Antibody replacements against an Actinomycetota primosomal protein

The target, a primosomal protein from Actinomycetota or possibly one domain of it: MAQDPRNALSQLMAALERHLEAVSSKRNDDDATVEQAYYQLEDAFLNYEEALGEKYGEYLPIALAEDEE

The starting antibody Fv: VH: QVQLPESGPRLVKPSETLSLTCSVSGESVSVIGVYWTWIRQHPGKGLEWIGNILNGGLKSYSPSLKTRLTISIDTSKNQFYLRLNSATAADTAVYYCARSAYIRDSSGKLQRVMSVWGQGTTVTVSS VL: DIVMTQSPLSLPVTPGEPASISCRSSQSLQNQFGKNYLDWYLQKPGQSPQLLIYLASKRFSGVPDRFSGSGSGTYFTLKISRVEAEDVGVYYCMQTLEFPRTFGQGTKVEIK

This is the structural model for those sequences.
Amino acid sequence: MAQDPRNALSQLMAALERHLEAVSSKRNDDDATVEQAYYQLEDAFLNYEEALGEKYGEYLPIALAEDEE
Amino acid sequence: QVQLPESGPRLVKPSETLSLTCSVSGESVSVIGVYWTWIRQHPGKGLEWIGNILNGGLKSYSPSLKTRLTISIDTSKNQFYLRLNSATAADTAVYYCARSAYIRDSSGKLQRVMSVWGQGTTVTVSS
Amino acid sequence: DIVMTQSPLSLPVTPGEPASISCRSSQSLQNQFGKNYLDWYLQKPGQSPQLLIYLASKRFSGVPDRFSGSGSGTYFTLKISRVEAEDVGVYYCMQTLEFPRTFGQGTKVEIK
Repeated sequence: MAQDPRNALSQLMAALERHLEAVSSKRNDDDATVEQAYYQLEDAFLNYEEALGEKYGEYLPIALAEDEE
Repeated sequence: QVQLPESGPRLVKPSETLSLTCSVSGESVSVIGVYWTWIRQHPGKGLEWIGNILNGGLKSYSPSLKTRLTISIDTSKNQFYLRLNSATAADTAVYYCARSAYIRDSSGKLQRVMSVWGQGTTVTVSS
Repeated sequence: DIVMTQSPLSLPVTPGEPASISCRSSQSLQNQFGKNYLDWYLQKPGQSPQLLIYLASKRFSGVPDRFSGSGSGTYFTLKISRVEAEDVGVYYCMQTLEFPRTFGQGTKVEIK
């Protein structure tokens, strides 16, 4: 059951904001905050594409590494 | 087809640095969105995730190893590396490199899987 | 760290019979969007681990349909509807919800 795309978009936007904050506030050897923000952004991004695809049949223009099986 | 042969010394003395190489073939180590991963397996025991690195340098390390551990990429050689300082007998294991990347599932959705593994290389730490 | 506990640790089986392996996590593996971040691997004797199931229930490409995964939250099950001789080896669950990634102890499946 895919989330409503509007809600998924809002969550992605919040994750983008948190990631930018983490990156812009990063101290030299503190990768942990950026790491967490990055992986949370990944989750939100995938959720938005799934919601968009489920409701509207539309996908984002992304070239990602894929395992061709 | 992506292949991930591991290489490095089979025998490491206690207190020395354990250093391993994963040579990536069939794709660039610079591909965005791939976690280049190290896993180990102690004799007669299960699997232990050690850490991974994304292209661009973002790293995640096992907390139990973090103070001794470095994972790095060399794009010119298309390789990524494991460096574990101050080796002890507890580091004796088979070491695997692995590739965590996206696939499209049967519904067309992107999903992350860790489906490509090296053959493994045995490292013994003993005096 | 999320602790993963497998049961049983040893599973002798008769070919043609069903088999079931469970995996319990010390905290929910469900992310904020309802996905269960649990993968299953098989390590056949002398081989590297191979992916069977991802996201608790999705079969990886090329995995026979006698393998199925189910569960959510903190309890997950891998089932083999009819065990074949080629299915022997050690089965591992692994959580991918957070870092560090953690594995169960393994379940050794062997023909009795």

The site is an acidic helical surface, including Glu35, Tyr38, Tyr39, Glu42, Asp43, Glu49, Glu50 and Glu54, followed by a loop ending in Glu66, Asp67, Glu68 and Glu69. Antibody residues are marked heavy or light, and unmarked residues belong to the target. Numbering is sequential along each chain. All structures and outcomes here are computed predictions, and none has been confirmed by experiment.

Q: What does light Phe60Leu do in CDR-L2?

A: Predicted binding is essentially unchanged. Phenylalanine rests against target Glu69, while leucine makes no lasting contact, so that contact seems dispensable. The starting design is kept.

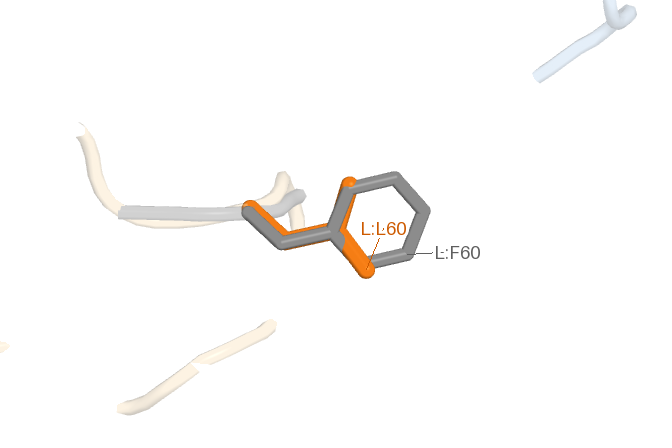
Light Phe60Leu, with the old side chain gray and the new one orange; target residues, blue in close-ups, are too distant to be drawn here. Each close-up shows one of several predicted models, with close polar atoms joined by dashes; the text follows the consensus of the predictions, so the two can differ.

Q: How does heavy Lys109Tyr fare in CDR-H3?

A: It ranks far higher and becomes the best design so far. Lysine forms salt bridges with target Glu50 and Glu54. Tyrosine instead lies across Glu50, Gly53, Glu54 and Tyr59, and hydrogen bonds to the side chain and backbone of Glu54. Glycine has no side chain, so Gly53 probably leaves a flat patch where a ring is worth more than a charge.

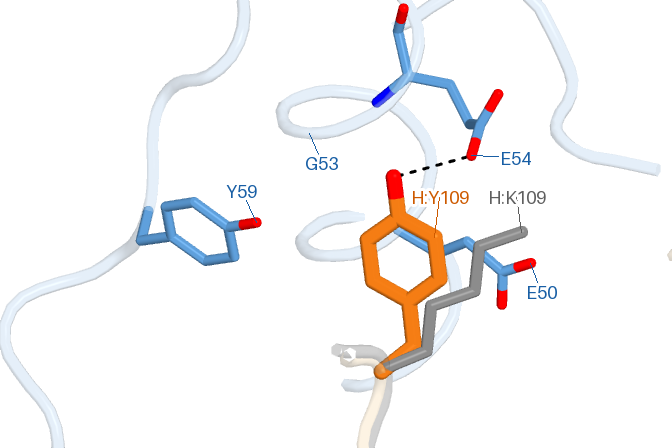
Heavy Lys109Tyr with target Glu50, Gly53, Glu54 and Tyr59.

Q: What follows from heavy Ser60Tyr in CDR-H2 with light Gln32Leu in CDR-L1?

A: The pair is predicted to impair binding and is dropped. Serine hydrogen bonds to target Glu35 and Tyr39, whereas tyrosine only leans on Glu35. Light position 32 grazes Gln11 either way. The lost hydrogen bonds are a plausible cause, though neither replacement is tested alone.

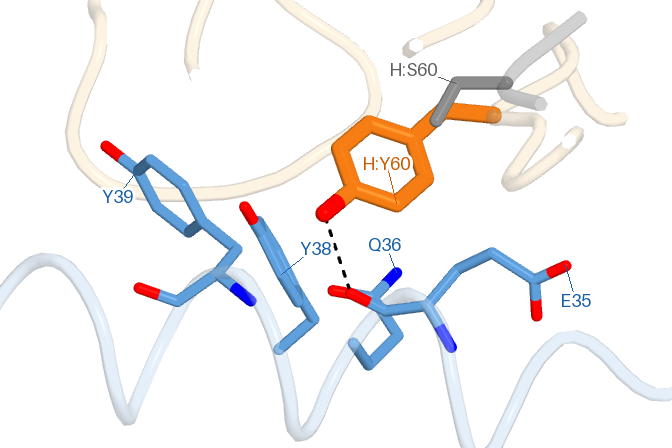
Heavy Ser60Tyr with target Glu35, Gln36, Tyr38 and Tyr39.

Q: What about heavy Gln111Gly in CDR-H3 with light Phe99Arg in CDR-L3?

A: This design ranks lower and is set aside. Arginine keeps the phenylalanine's contact with target Tyr39, and heavy position 111 has little contact before or after. However, heavy Tyr109 loses its hold on Glu50, Gly53 and the Glu54 backbone, perhaps because glycine loosens the loop.

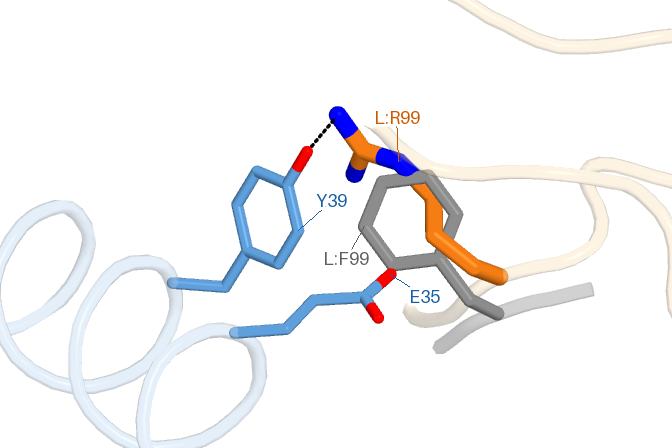
Light Phe99Arg with target Glu35 and Tyr39.

Q: How does light Phe99Leu compare with the best design so far?

A: It ranks about level and is not adopted. Leucine still meets target Tyr39 and also reaches Glu35, suggesting that this position does not require a ring.

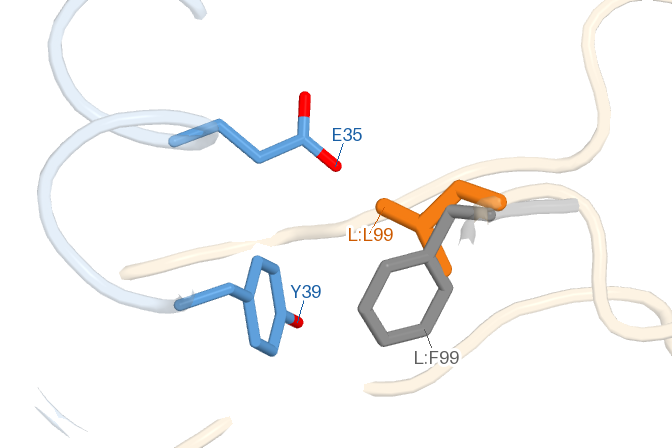
Light Phe99Leu with target Glu35 and Tyr39.

Q: What happens with heavy Leu110Arg in CDR-H3 and light Ser61Tyr in CDR-L2?

A: Predicted binding is improved, and both are carried forward. Arginine retains the leucine's contacts with target Leu64 and Glu66, adding salt bridges to Glu49 and Glu66 and a hydrogen bond to the Ile62 backbone. Its long, positive side chain thus links the helix and the loop. Tyrosine covers Glu68 and Glu69, where serine meets only Glu69. Either replacement could contribute.

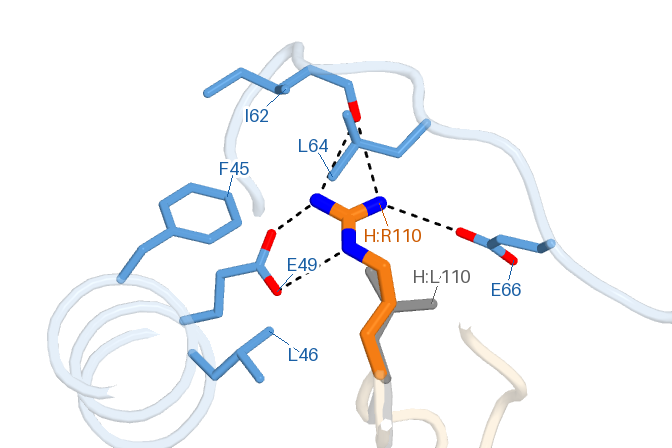
Heavy Leu110Arg with target Phe45, Leu46, Glu49, Ile62, Leu64 and Glu66.

Q: What is the effect of heavy Leu54Ile in CDR-H2, heavy Gln111Arg in CDR-H3 and light Tyr37Arg in CDR-L1?

A: The combination outperforms the best design so far in silico and takes its place. Hydrogen bonds become salt bridges, from heavy Arg111 to target Glu50 and from light Arg37 to Asp43. Isoleucine sits against Tyr38 as leucine does. Charge pairing with the acidic helix is the likely reason, although no replacement is isolated.

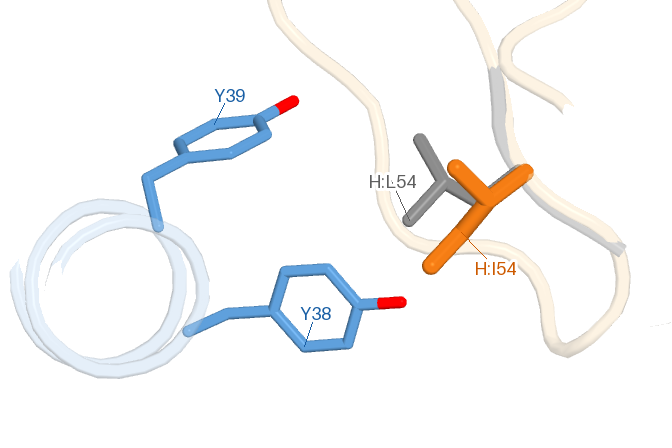
Heavy Leu54Ile with target Tyr38 and Tyr39.

Q: How does a design with heavy Arg99Gln in CDR-H3, light Arg37Pro and light Tyr61Arg fare?

A: It ranks far lower and is discarded. Glutamine and proline make no stable contact, so the salt bridges to target Asp67 and Asp43 disappear. Light Arg61 gains a bridge to Glu69 but gives up the tyrosine's contact with Glu68. The new bridge apparently cannot offset these losses, and proline may also distort the backbone.

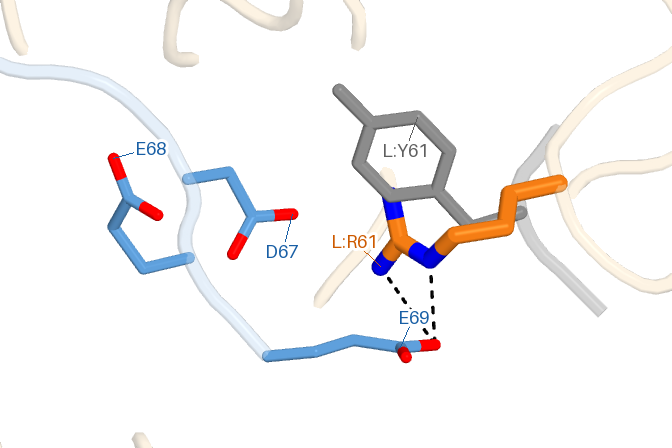
Light Tyr61Arg with target Asp67, Glu68 and Glu69.

Q: What comes of heavy Tyr61Val in CDR-H2, heavy Tyr102Thr in CDR-H3 and light Phe33Ile in CDR-L1?

A: Predicted binding is greatly reduced, and none is kept. Heavy Tyr102 hydrogen bonds to target Glu42 and nestles against Glu42, Leu46 and Leu64. Threonine loses these contacts, keeping the backbone bond to Asp67 and adding a bond to the Ala65 backbone. Light Phe33 spans Gln11, Asp43, Ala44 and Asn47, while isoleucine meets only Gln3 and Asn47. Heavy Arg110 also loses its bridge to Glu66. Heavy position 61 makes no lasting contact either way, so the other two lost rings are the likelier causes.

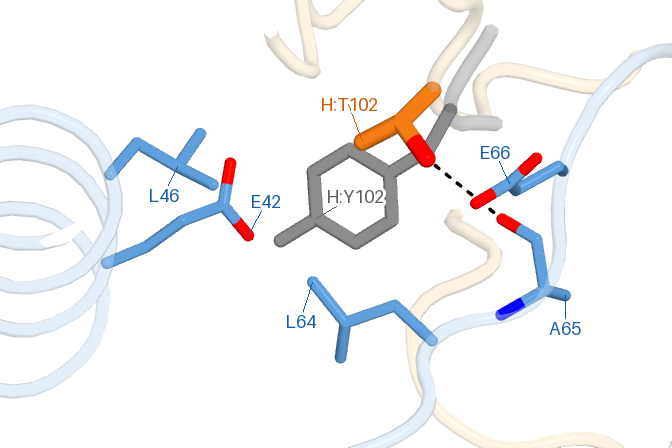
Heavy Tyr102Thr with target Glu42, Leu46, Leu64, Ala65 and Glu66.

Q: What do heavy Val31Thr in CDR-H1 and heavy Ser115Ala in CDR-H3 do together?

A: They underperform in silico and are dropped. Threonine meets target Ala65 as valine does, and heavy position 115 only brushes Asp67 in both designs. Heavy Ile32 leaves Leu64 while heavy Ile103 reaches Asp67, but these small shifts do not clearly explain the result.

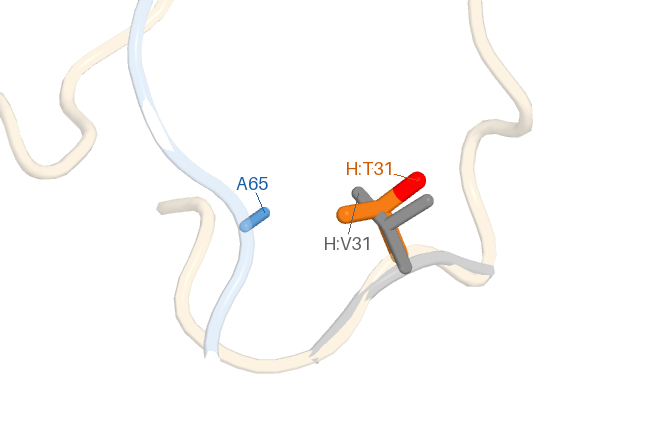
Heavy Val31Thr with target Ala65.

Q: What is predicted for heavy Arg110Asp with light Phe33Leu?

A: The pair is predicted to impair binding severely and is rejected. Aspartate loses the arginine's bridges to target Glu49 and Glu66 and its grip on the loop, and brings a negative charge that this surface probably repels. Leucine, like isoleucine before it, trades Gln11, Asp43 and Ala44 for Gln3. Their shares of the loss cannot be separated.

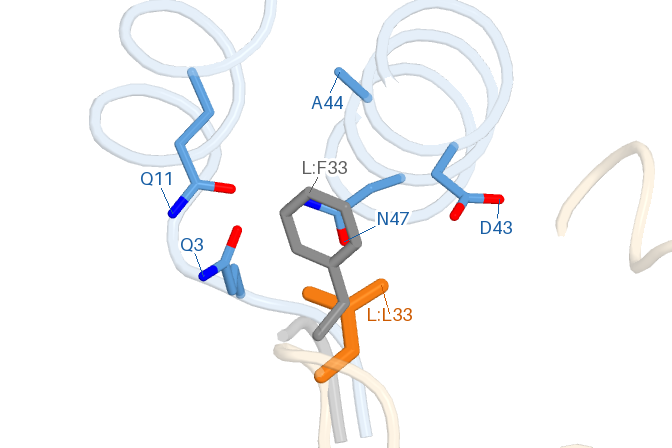
Light Phe33Leu with target Gln3, Gln11, Asp43, Ala44 and Asn47.

Q: Where does a design rank with heavy Asn52Lys and heavy Ile54Asp in CDR-H2, plus heavy Tyr109Trp?

A: It ranks lower, so the best design so far stands. Lysine preserves the asparagine's hydrogen bond to target Tyr39, though heavy Ser60 loses its own. Aspartate scarcely reaches Tyr38, against which isoleucine rests. Tryptophan still covers Glu50, Gly53 and Glu54 but lacks the bond to the Glu54 backbone. An added acid near an acidic target may be costly, but any of the three could matter.

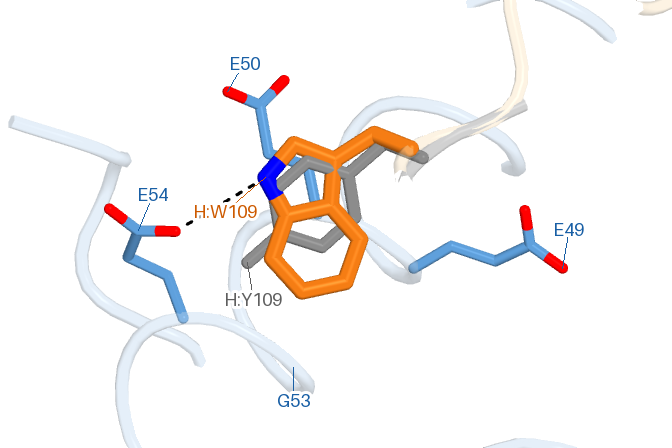
Heavy Tyr109Trp with target Glu49, Glu50, Gly53 and Glu54.

Q: What does heavy Tyr109Phe do alone?

A: Predicted binding is about the same, and tyrosine stays. Phenylalanine covers target Glu50, Gly53 and Glu54 without the hydrogen bonds to Glu54. This suggests that the ring supplies most of the tyrosine's benefit.

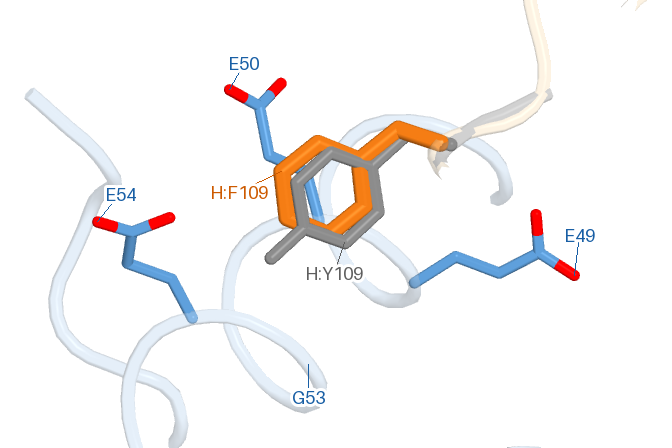
Heavy Tyr109Phe with target Glu49, Glu50, Gly53 and Glu54.

Q: How does heavy Ile32Leu fare in CDR-H1?

A: It performs similarly in silico and is not taken up. Leucine loses the side-chain contact with target Leu64 but keeps the backbone hydrogen bond with Ala65, so the Leu64 contact seems minor.

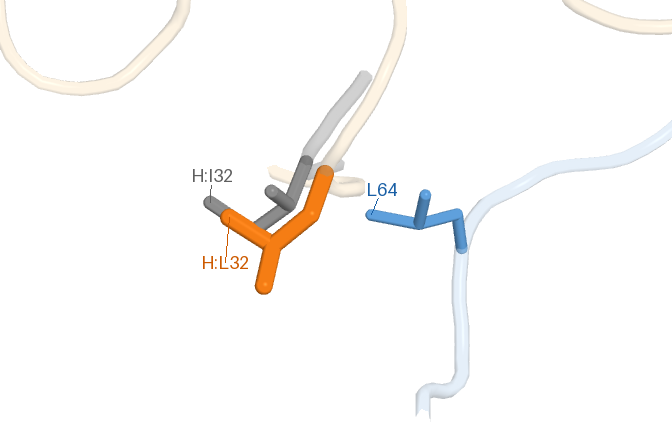
Heavy Ile32Leu with target Leu64.

Q: And heavy Ile54Val?

A: The ranking hardly moves, and isoleucine remains. The shorter valine only skims target Tyr38 and Tyr39, while heavy Leu58 gains contact with Tyr39. Close contact with Tyr38 from this position appears optional, or the neighbor compensates.

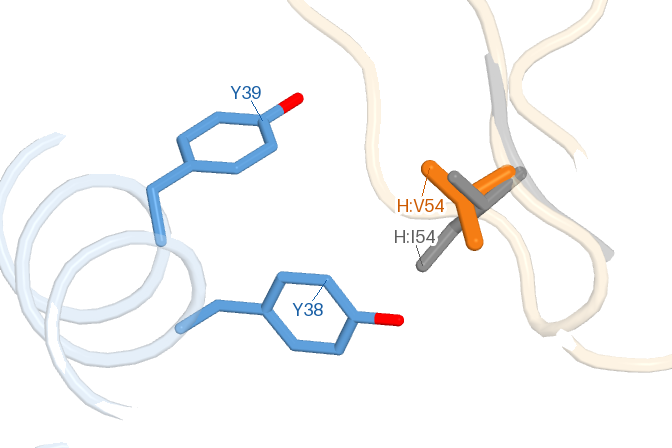
Heavy Ile54Val with target Tyr38 and Tyr39.

Q: What results from heavy Leu58Thr in CDR-H2 with heavy Tyr102Val and heavy Tyr109Val?

A: The design underperforms by a wide margin in silico and is discarded. Threonine keeps the leucine's contacts with target Glu35 and Tyr38 and adds Tyr39. Heavy Val102 holds the target's loop but no longer reaches Glu42 or Leu46, and heavy Val109 retains only Glu50. Valine is probably too short to stand in for these rings, though neither replacement is isolated.

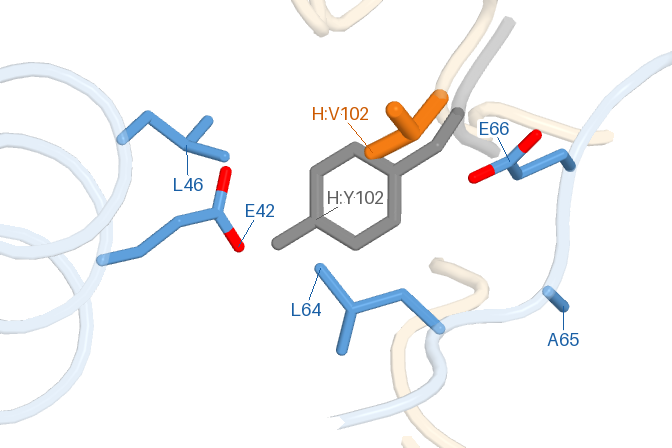
Heavy Tyr102Val with target Glu42, Leu46, Leu64, Ala65 and Glu66.

Q: What is the effect of light Phe33Tyr?

A: It leaves predicted binding much as it is, and phenylalanine is retained. Both rings lie against target Gln11, Asp43, Ala44 and Asn47, so the hydroxyl seems tolerated without adding anything.

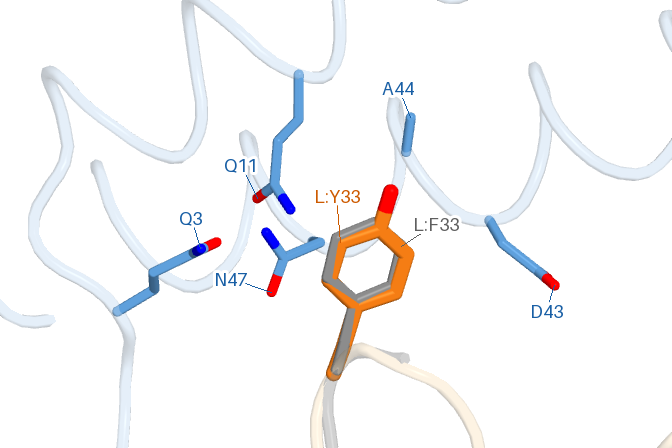
Light Phe33Tyr with target Gln3, Gln11, Asp43, Ala44 and Asn47.

Q: How do heavy Ile32Trp, heavy Arg99Gln and heavy Tyr109Ile fare together?

A: Predicted binding is reduced, and none is adopted. Tryptophan meets target Ile62 in place of Leu64 and loses the backbone bond with Ala65. Glutamine forfeits the Asp67 salt bridge, and heavy Ile109 keeps Glu50 but misses Gly53 and Glu54. Heavy Tyr102 also loses its backbone bond with Asp67. The cost may be spread over both helix and loop.

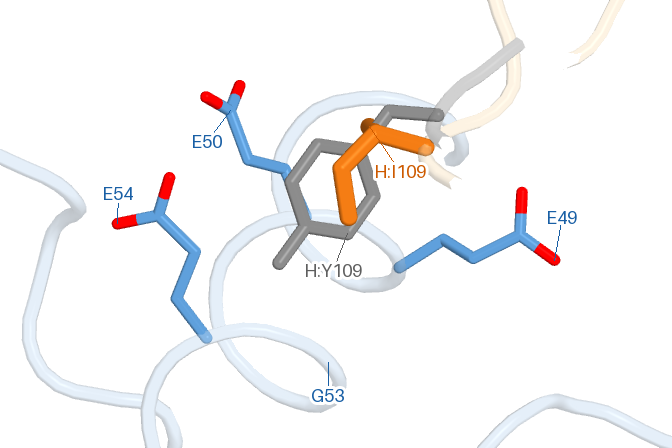
Heavy Tyr109Ile with target Glu49, Glu50, Gly53 and Glu54.

The best design overall: VH: QVQLPESGPRLVKPSETLSLTCSVSGESVSVIGVYWTWIRQHPGKGLEWIGNIINGGLKSYSPSLKTRLTISIDTSKNQFYLRLNSATAADTAVYYCARSAYIRDSSGYRRRVMSVWGQGTTVTVSS VL: DIVMTQSPLSLPVTPGEPASISCRSSQSLQNQFGKNRLDWYLQKPGQSPQLLIYLASKRFYGVPDRFSGSGSGTYFTLKISRVEAEDVGVYYCMQTLEFPRTFGQGTKVEIK

It carries heavy Leu54Ile, Lys109Tyr, Leu110Arg and Gln111Arg, together with light Tyr37Arg and Ser61Tyr. It ranks far higher than the start, and its interface is predicted with confidence.

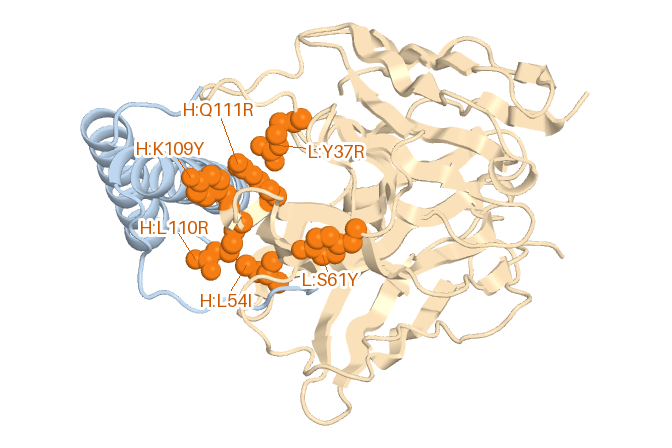
The whole final complex, with the target pale blue, the antibody pale orange and the side chains that differ from the start as orange spheres.

The predictions favor aromatic rings on the target's helical surface, with arginines pairing its acids. The clearest evidence is at heavy 109, where tyrosine or phenylalanine covers target Gly53 and its neighbors. Tyrosine at heavy 102 and phenylalanine or tyrosine at light 33 also appear important, although these rings are only removed alongside other replacements. With the same caution, arginine is favored at heavy 99 for Asp67, heavy 110 for Glu49 and Glu66, heavy 111 for Glu50 and light 37 for Asp43. So are a small hydrogen-bonding serine at heavy 60 and a tyrosine at light 61.

Similar hydrophobic side chains are tolerated at heavy 32 and 54 and at light 60 and 99. The predictions disfavor designs that trade the central rings for aliphatic or small side chains, remove the paired arginines, put aspartate at heavy 54 or 110, or introduce glycine at heavy 111 or proline at light 37.